The target is the bacterial transcriptional repressor NrdR.

Target sequence: MRCPSCSFGSSKVVDSRMSNANNSIRRRRECESCKFRFTTFERLQSTNFFVKKRNGSTEPYDRDKLEKGILLSCVKRPIDTGKIKENLNELEEKWGREQTVSTQKIGKEVLTMLKELDRVAFIRFASVYRDFEDLESFETEVKKLLNE

Starting minibinder: GGHMTNKDFLELILLVIGYYKNAKKNGDSLRDALYDFIEDAEEQLKDKDDKEEIEEAKNRIIDLIEYSKLSDVSLVWSIIYVLQSMNIKVLLKQ

Folding the sequences together gives this model.
Amino acid sequence: MRCPSCSFGSSKVVDSRMSNANNSIRRRRECESCKFRFTTFERLQSTNFFVKKRNGSTEPYDRDKLEKGILLSCVKRPIDTGKIKENLNELEEKWGREQTVSTQKIGKEVLTMLKELDRVAFIRFASVYRDFEDLESFETEVKKLLNE
Amino acid sequence: GGHMTNKDFLELILLVIGYYKNAKKNGDSLRDALYDFIEDAEEQLKDKDDKEEIEEAKNRIIDLIEYSKLSDVSLVWSIIYVLQSMNIKVLLKQ
Repeated sequence: MRCPSCSFGSSKVVDSRMSNANNSIRRRRECESCKFRFTTFERLQSTNFFVKKRNGSTEPYDRDKLEKGILLSCVKRPIDTGKIKENLNELEEKWGREQTVSTQKIGKEVLTMLKELDRVAFIRFASVYRDFEDLESFETEVKKLLNE
Repeated sequence: GGHMTNKDFLELILLVIGYYKNAKKNGDSLRDALYDFIEDAEEQLKDKDDKEEIEEAKNRIIDLIEYSKLSDVSLVWSIIYVLQSMNIKVLLKQ
């Protein structure tokens, strides 16, 4: 790890703690040459997996694309966006243990998360994820939520 | 608060879907059914002090009906979010 001040290749760790719901380890480092102190973050490469889509194709997982879709379902809902990010980090940790995760599994687990947070955000995300083609399917899911 | 409960929100969705379903059964256009919904909603809200807000919401919904290329489900969602600002609990009393 090169010092950002002098580019010397050796530093020592003077403090460590967990950060971002155990997604990373925050380390305070001191350059062994110039004594400059700097902070590094270490995390598992949990977002380096592939997504298998319904049509059989695969693509790299895109956190920003998924998070944007989740946040759109939460517009005007009383939901803490920090809580959404923490829950998504936990899901990504689970998914990152696999080389490939299906869109269906991702959608199902996001729906489970949203149902715990806000049932309206849940059904909004479900209407996009399940691609309700007709109002009867949409109506059925809304009635199901009302009876729960 | 002025916020709809989750139950109120879900019930409003079912109300709007009811107008769509009746239009389909009778061979009426979905546009006509949604205009009927808007007129009923406006009538129930006419005693509020937010007349300008009601007129703006009505115009936004008319624009969605006439000019959007949204699926039926997406159109329902768009209408519901416009109505959220109109304190639509009055509509659910019916």

All structures and binding outcomes described here are computed, and none has been measured.

The first mutant carries S71D, and its predicted affinity is essentially unchanged. Neither serine nor aspartate makes a lasting contact with the target from this binder loop, which probably explains why the added charge matters so little. Elsewhere, binder K24 gains a salt bridge to target E136, and binder V73 loses contact with target F132. The starting design remains the template, the best design so far and the one on which each new mutant is built.

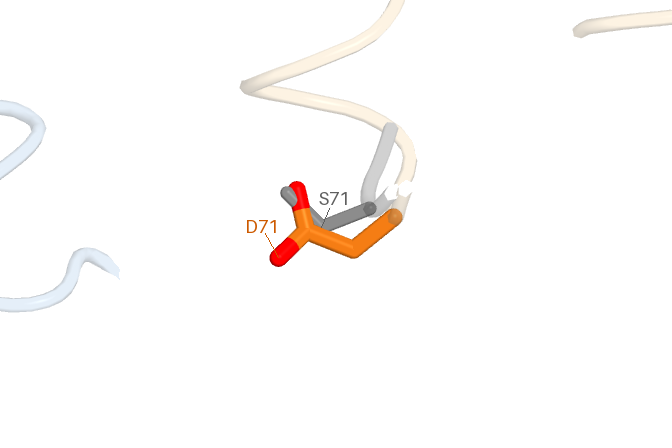
S71D, with the old side chain in gray and the new in orange; target residues, blue in the close-ups, are too distant to appear here. The close-ups each come from a single predicted structure, whose polar contacts are dashed; the text counts only contacts that most of the models share.

With V76G, computed binding goes down sharply. V76, in binder helix 4, rests against target F138, and glycine has no side chain to do the same. The binder shifts, and its D72, V73 and W77 lose contact with target L135, F138 and I123, respectively. Glycine may both leave a hydrophobic gap and loosen the helix.

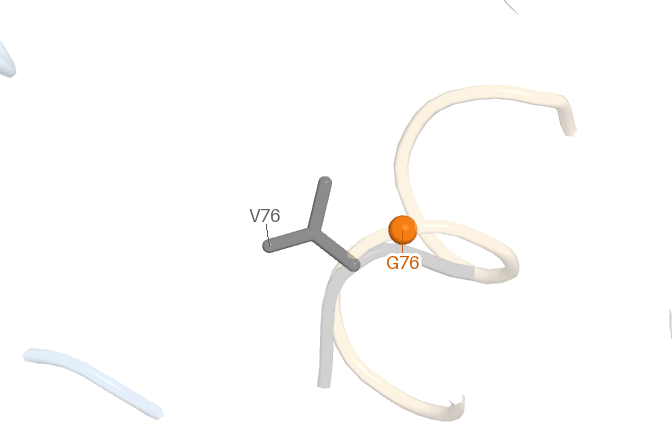
V76G, with the old binder overlaid on the new pose and no target residue near enough to draw.

L14Y with I17G gives a large predicted loss. In the template's helix 1, L14 lies against target E139, V142, K143 and L146, while I17 meets target L135, F138 and E139. The mutant cannot be placed reliably on the target. Crowding by tyrosine and a cavity left by glycine are both plausible causes, but the pair does not separate them.

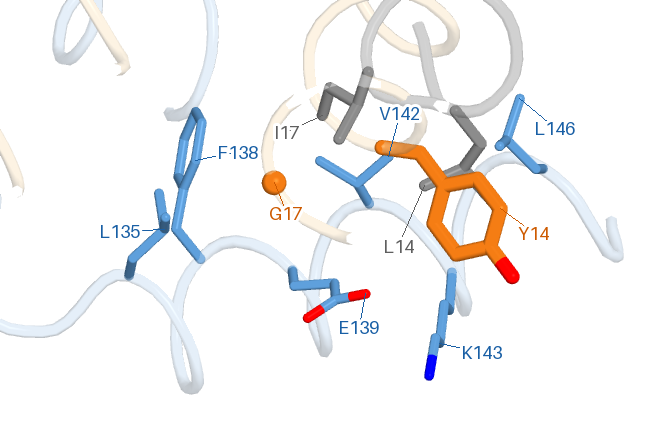
L14Y and I17G with target L135, F138, E139, V142, K143 and L146.

The mutant combining L14W and W77D ranks far worse. The template's W77, in helix 4, contacts target I123, R124, S127 and F138 and hydrogen-bonds to S127. Aspartate replaces that broad ring with a small charged group, while tryptophan may be too bulky for the leucine's site in helix 1. No dependable binding arrangement emerges to test either idea.

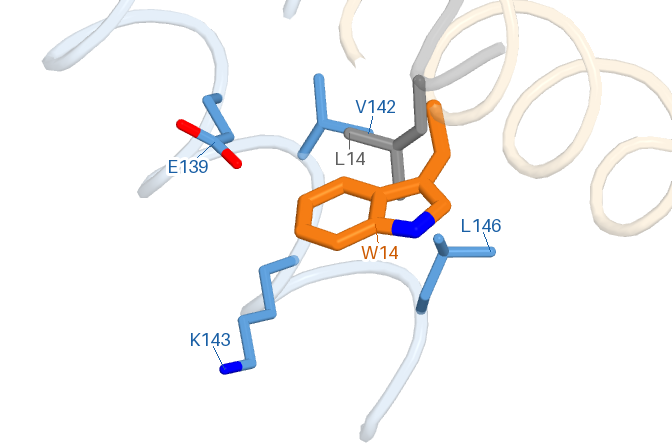
L14W with target E139, V142, K143 and L146.

For I17F plus K21Y, both in helix 1, predicted affinity decreases. Binder F17 keeps target F138 but trades L135 and E139 for S127. Binder Y21 gives up the lysine's salt bridge to target E139 and lies against F132, D134, L135 and F138. The binder moves, and its N6 loses target R77 and V120, so the new aromatic contacts apparently fail to repay what they displace.

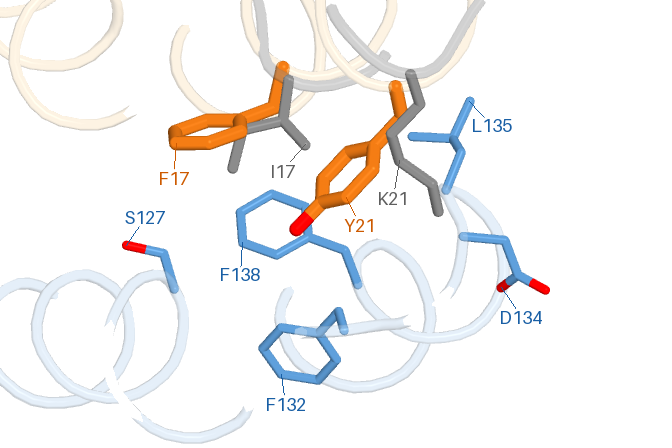
K21Y and I17F with target S127, F132, D134, L135 and F138, the old binder overlaid on the new pose.

F9R together with L14K sends computed binding far down. In the template, F9 of helix 1 covers target V120, and L14 reaches target V142 and L146. The mutant's placement is uncertain, but both substitutions put a positive charge where a nonpolar side chain met nonpolar surface, which is likely to be costly.

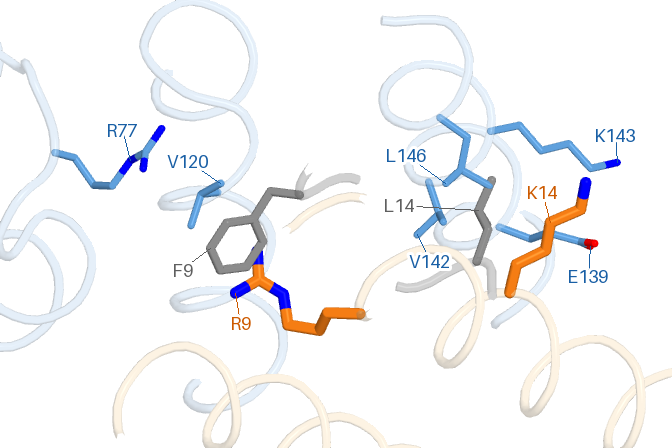
L14K and F9R with target R77, V120, E139, V142, K143 and L146.

N6F ranks worse than the template. N6, early in binder helix 1, hydrogen-bonds to target R77 and touches V120. Phenylalanine spreads over target R119, V120, I123 and L145 but cannot make that bond. Binder Y81 also loses its hydrogen bond to target R124, and binder V76 leaves target F138. These losses seem to outweigh the wider packing.

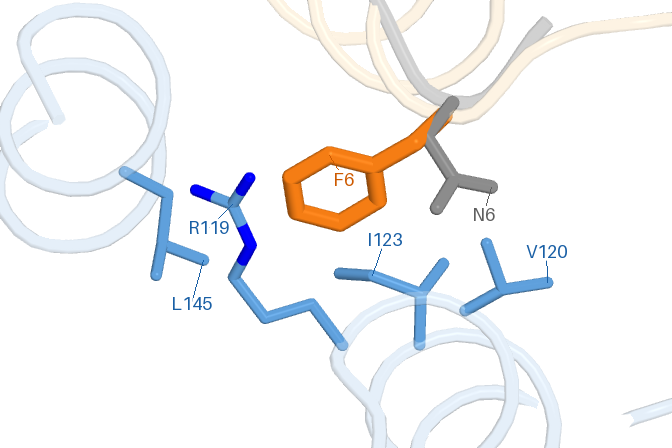
N6F with target R119, V120, I123 and L145, the old binder overlaid on the new pose.

Pairing L10K with I17L brings a predicted loss. Binder L10, in helix 1, sits on target V142, L145 and L146, and lysine lets go of L145. Leucine at binder position 17 keeps target L135 and E139 but misses F138. Thinner hydrophobic coverage is a likely cause, despite new contacts from binder H3 and M4 to target P78 and R77.

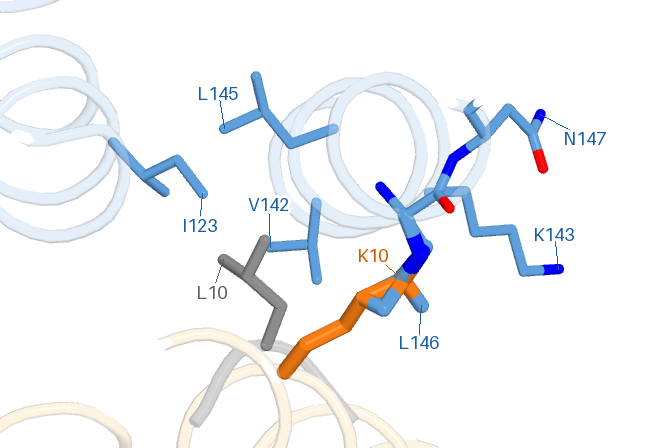
L10K with target I123, V142, K143, L145, L146 and N147.

With K21Q and Y81R, computed binding goes down. Binder Q21 only grazes target L135, E136 and E139, and the salt bridge is gone. In helix 4, binder R81 exchanges the tyrosine's packing and hydrogen bond with target R124 for a bond to the backbone of target S127, and the pose shifts. The new arginine also comes close to target R130, which may repel it.

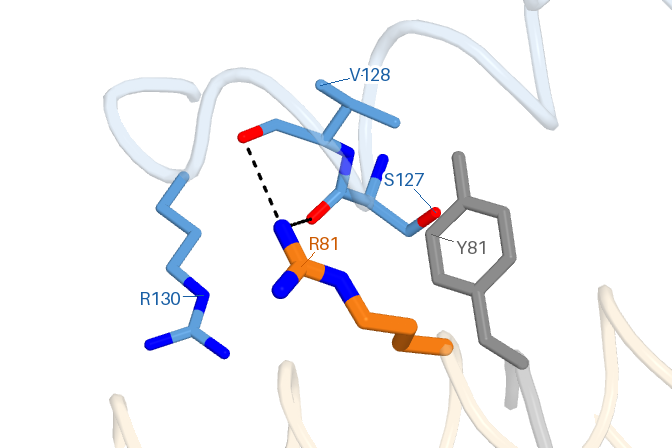
Y81R with target S127, V128 and R130, the old binder overlaid on the new pose.

N6R decreases predicted affinity greatly. The template's asparagine hydrogen-bonds to target R77, so an arginine here would bring two positive charges together. Repulsion is a reasonable inference, although the modelled complex is too uncertain to show it.

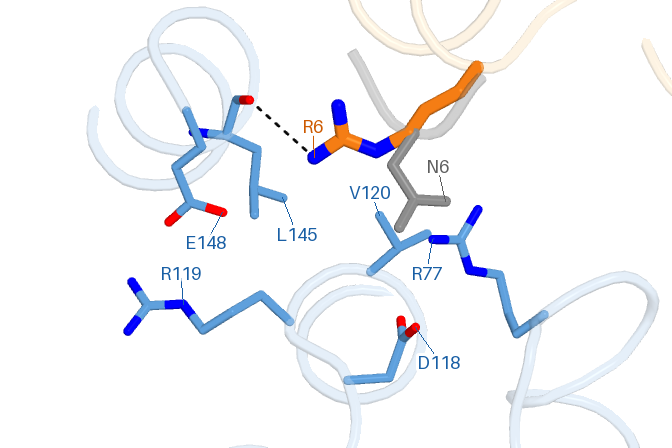
N6R with target R77, D118, R119, V120, L145 and E148.

I13R with L14H produces a large predicted loss. I13 is one of the template's helix 1 contacts with target F138, next to L14 and its hold on target V142 and L146. The mutant has no trustworthy pose. A charged residue and a polar one probably suit this nonpolar stretch poorly.

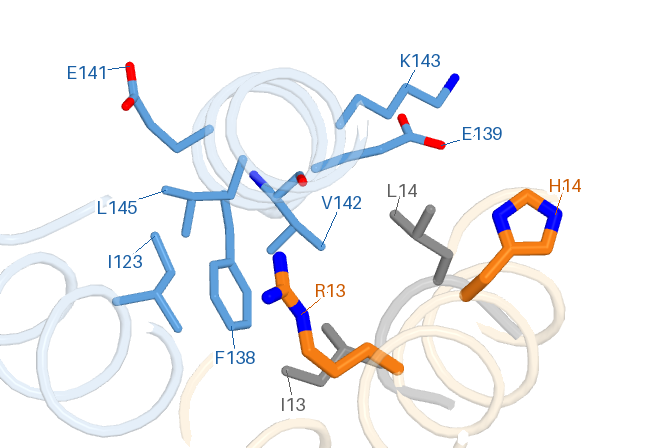
L14H and I13R overlaid on the template's pose, with target I123, F138, E139, E141, V142, K143 and L145.

I17F returns, now with K21R, and the mutant ranks worse. Binder F17 touches the same target residues as isoleucine did. Binder R21 keeps the salt bridge to target E139 but approaches the like charge of target K143. Binder L14 and V73 lose target E139 and F132, respectively, while binder K24 gains a salt bridge to target E136. These modest changes do not single out a cause.

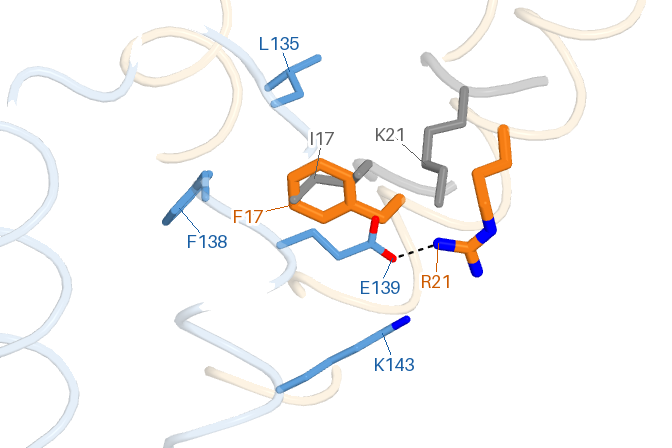
I17F and K21R with target L135, F138, E139 and K143.

With L14S alone, predicted affinity decreases. Serine merely brushes target E139 and K143 and no longer reaches V142 or L146. This substitution isolates binder position 14 and suggests that the leucine's nonpolar reach is useful in its own right.

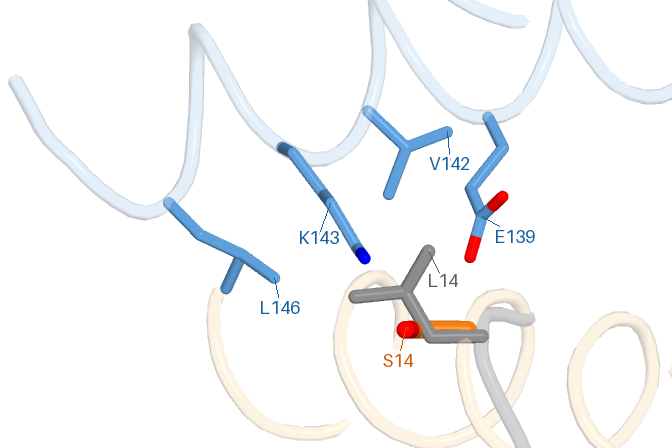
L14S with target E139, V142, K143 and L146.

N6D, still made on the starting design, gives a large predicted gain and becomes the template. Aspartate keeps the contact with target V120 and replaces the hydrogen bond to target R77 with salt bridges to R77 and R124. As the pose adjusts, binder F9 moves from target V120 to I123, binder L10 also reaches I123, and binder V76 meets target L135. Binder D72 and V73 lose target L135 and F132. Charge complementarity would fit the whole series at position 6: near the target's arginines, aspartate ranks above asparagine, phenylalanine below it and arginine far below.

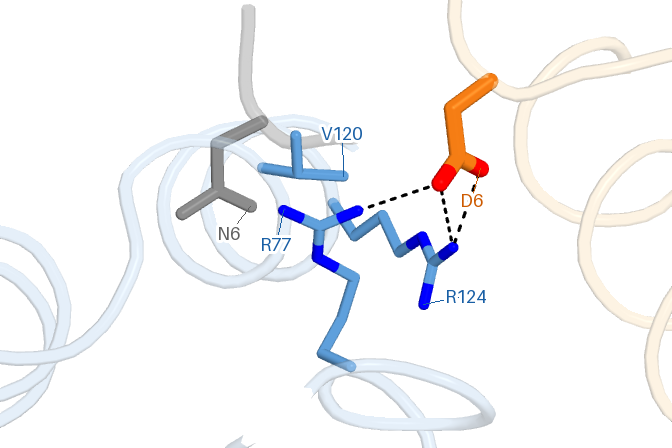
N6D with target R77, V120 and R124, the old binder overlaid on the new pose.

When L10M and Q84N are added to the N6D template, computed binding goes up, and both are kept. Binder M10 holds target V142, L145 and L146 but not I123. In helix 4, binder N84 still touches target R124 and S127, without the glutamine's contact with V128 or its hydrogen bond to the R124 backbone. Binder D6 loses its salt bridge to target R77, and binder F9 and I88 lose target I123 and R124, respectively. The contacts do not explain the gain, and neither substitution can be credited alone.

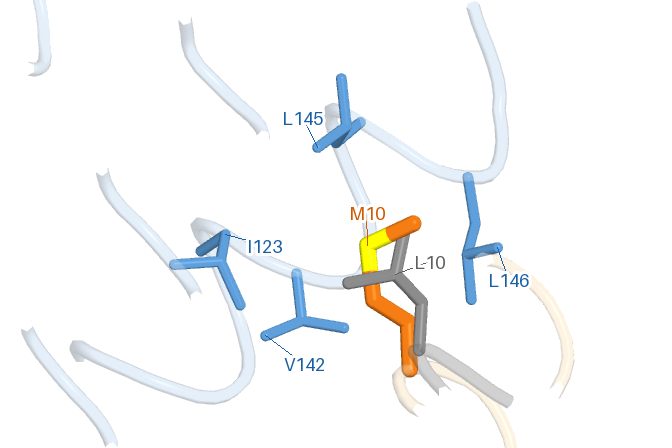
L10M with target I123, V142, L145 and L146.

The best design overall carries N6D, L10M and Q84N. It ranks far better than the start, and its interface is predicted with confidence.

Final sequence: GGHMTDKDFMELILLVIGYYKNAKKNGDSLRDALYDFIEDAEEQLKDKDDKEEIEEAKNRIIDLIEYSKLSDVSLVWSIIYVLNSMNIKVLLKQ

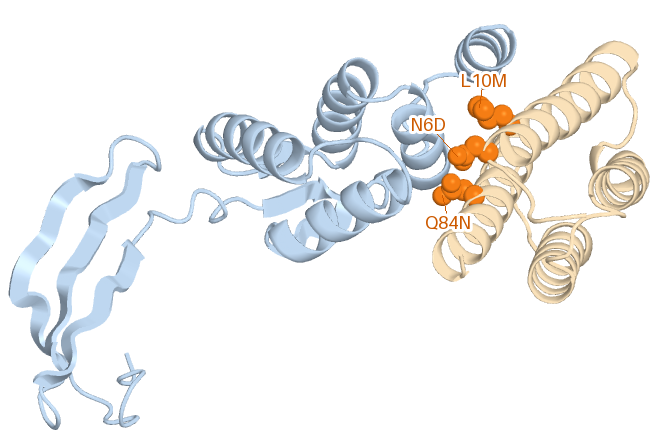
The whole final complex, with the target in pale blue, the binder in pale orange and the side chains that differ from the start as orange spheres.

Against NrdR, the predictions favor a nonpolar face on binder helix 1 with a complementary charge at each end. The clearest preference is for aspartate at binder position 6, which pairs with target R124 in the final model. At the other end, binder K21 pairs with target E139, though its replacements come only alongside other substitutions. Between them, binder M10, I13, L14 and I17 cover target L135, F138, V142, L145 and L146, where medium-sized hydrophobic side chains fare best.

On binder helix 4, the predictions favor keeping V76 against target L135 and the large ring of W77 against target R130, F132, L135 and F138. Binder N84 lies by target R124 and S127 and is supported only in combination with M10. The changes to avoid are a positive charge or phenylalanine at binder position 6, glycine at 76 and serine at 14. The paired substitutions also argue, less directly, against putting charges or bulkier rings into the binder's hydrophobic face.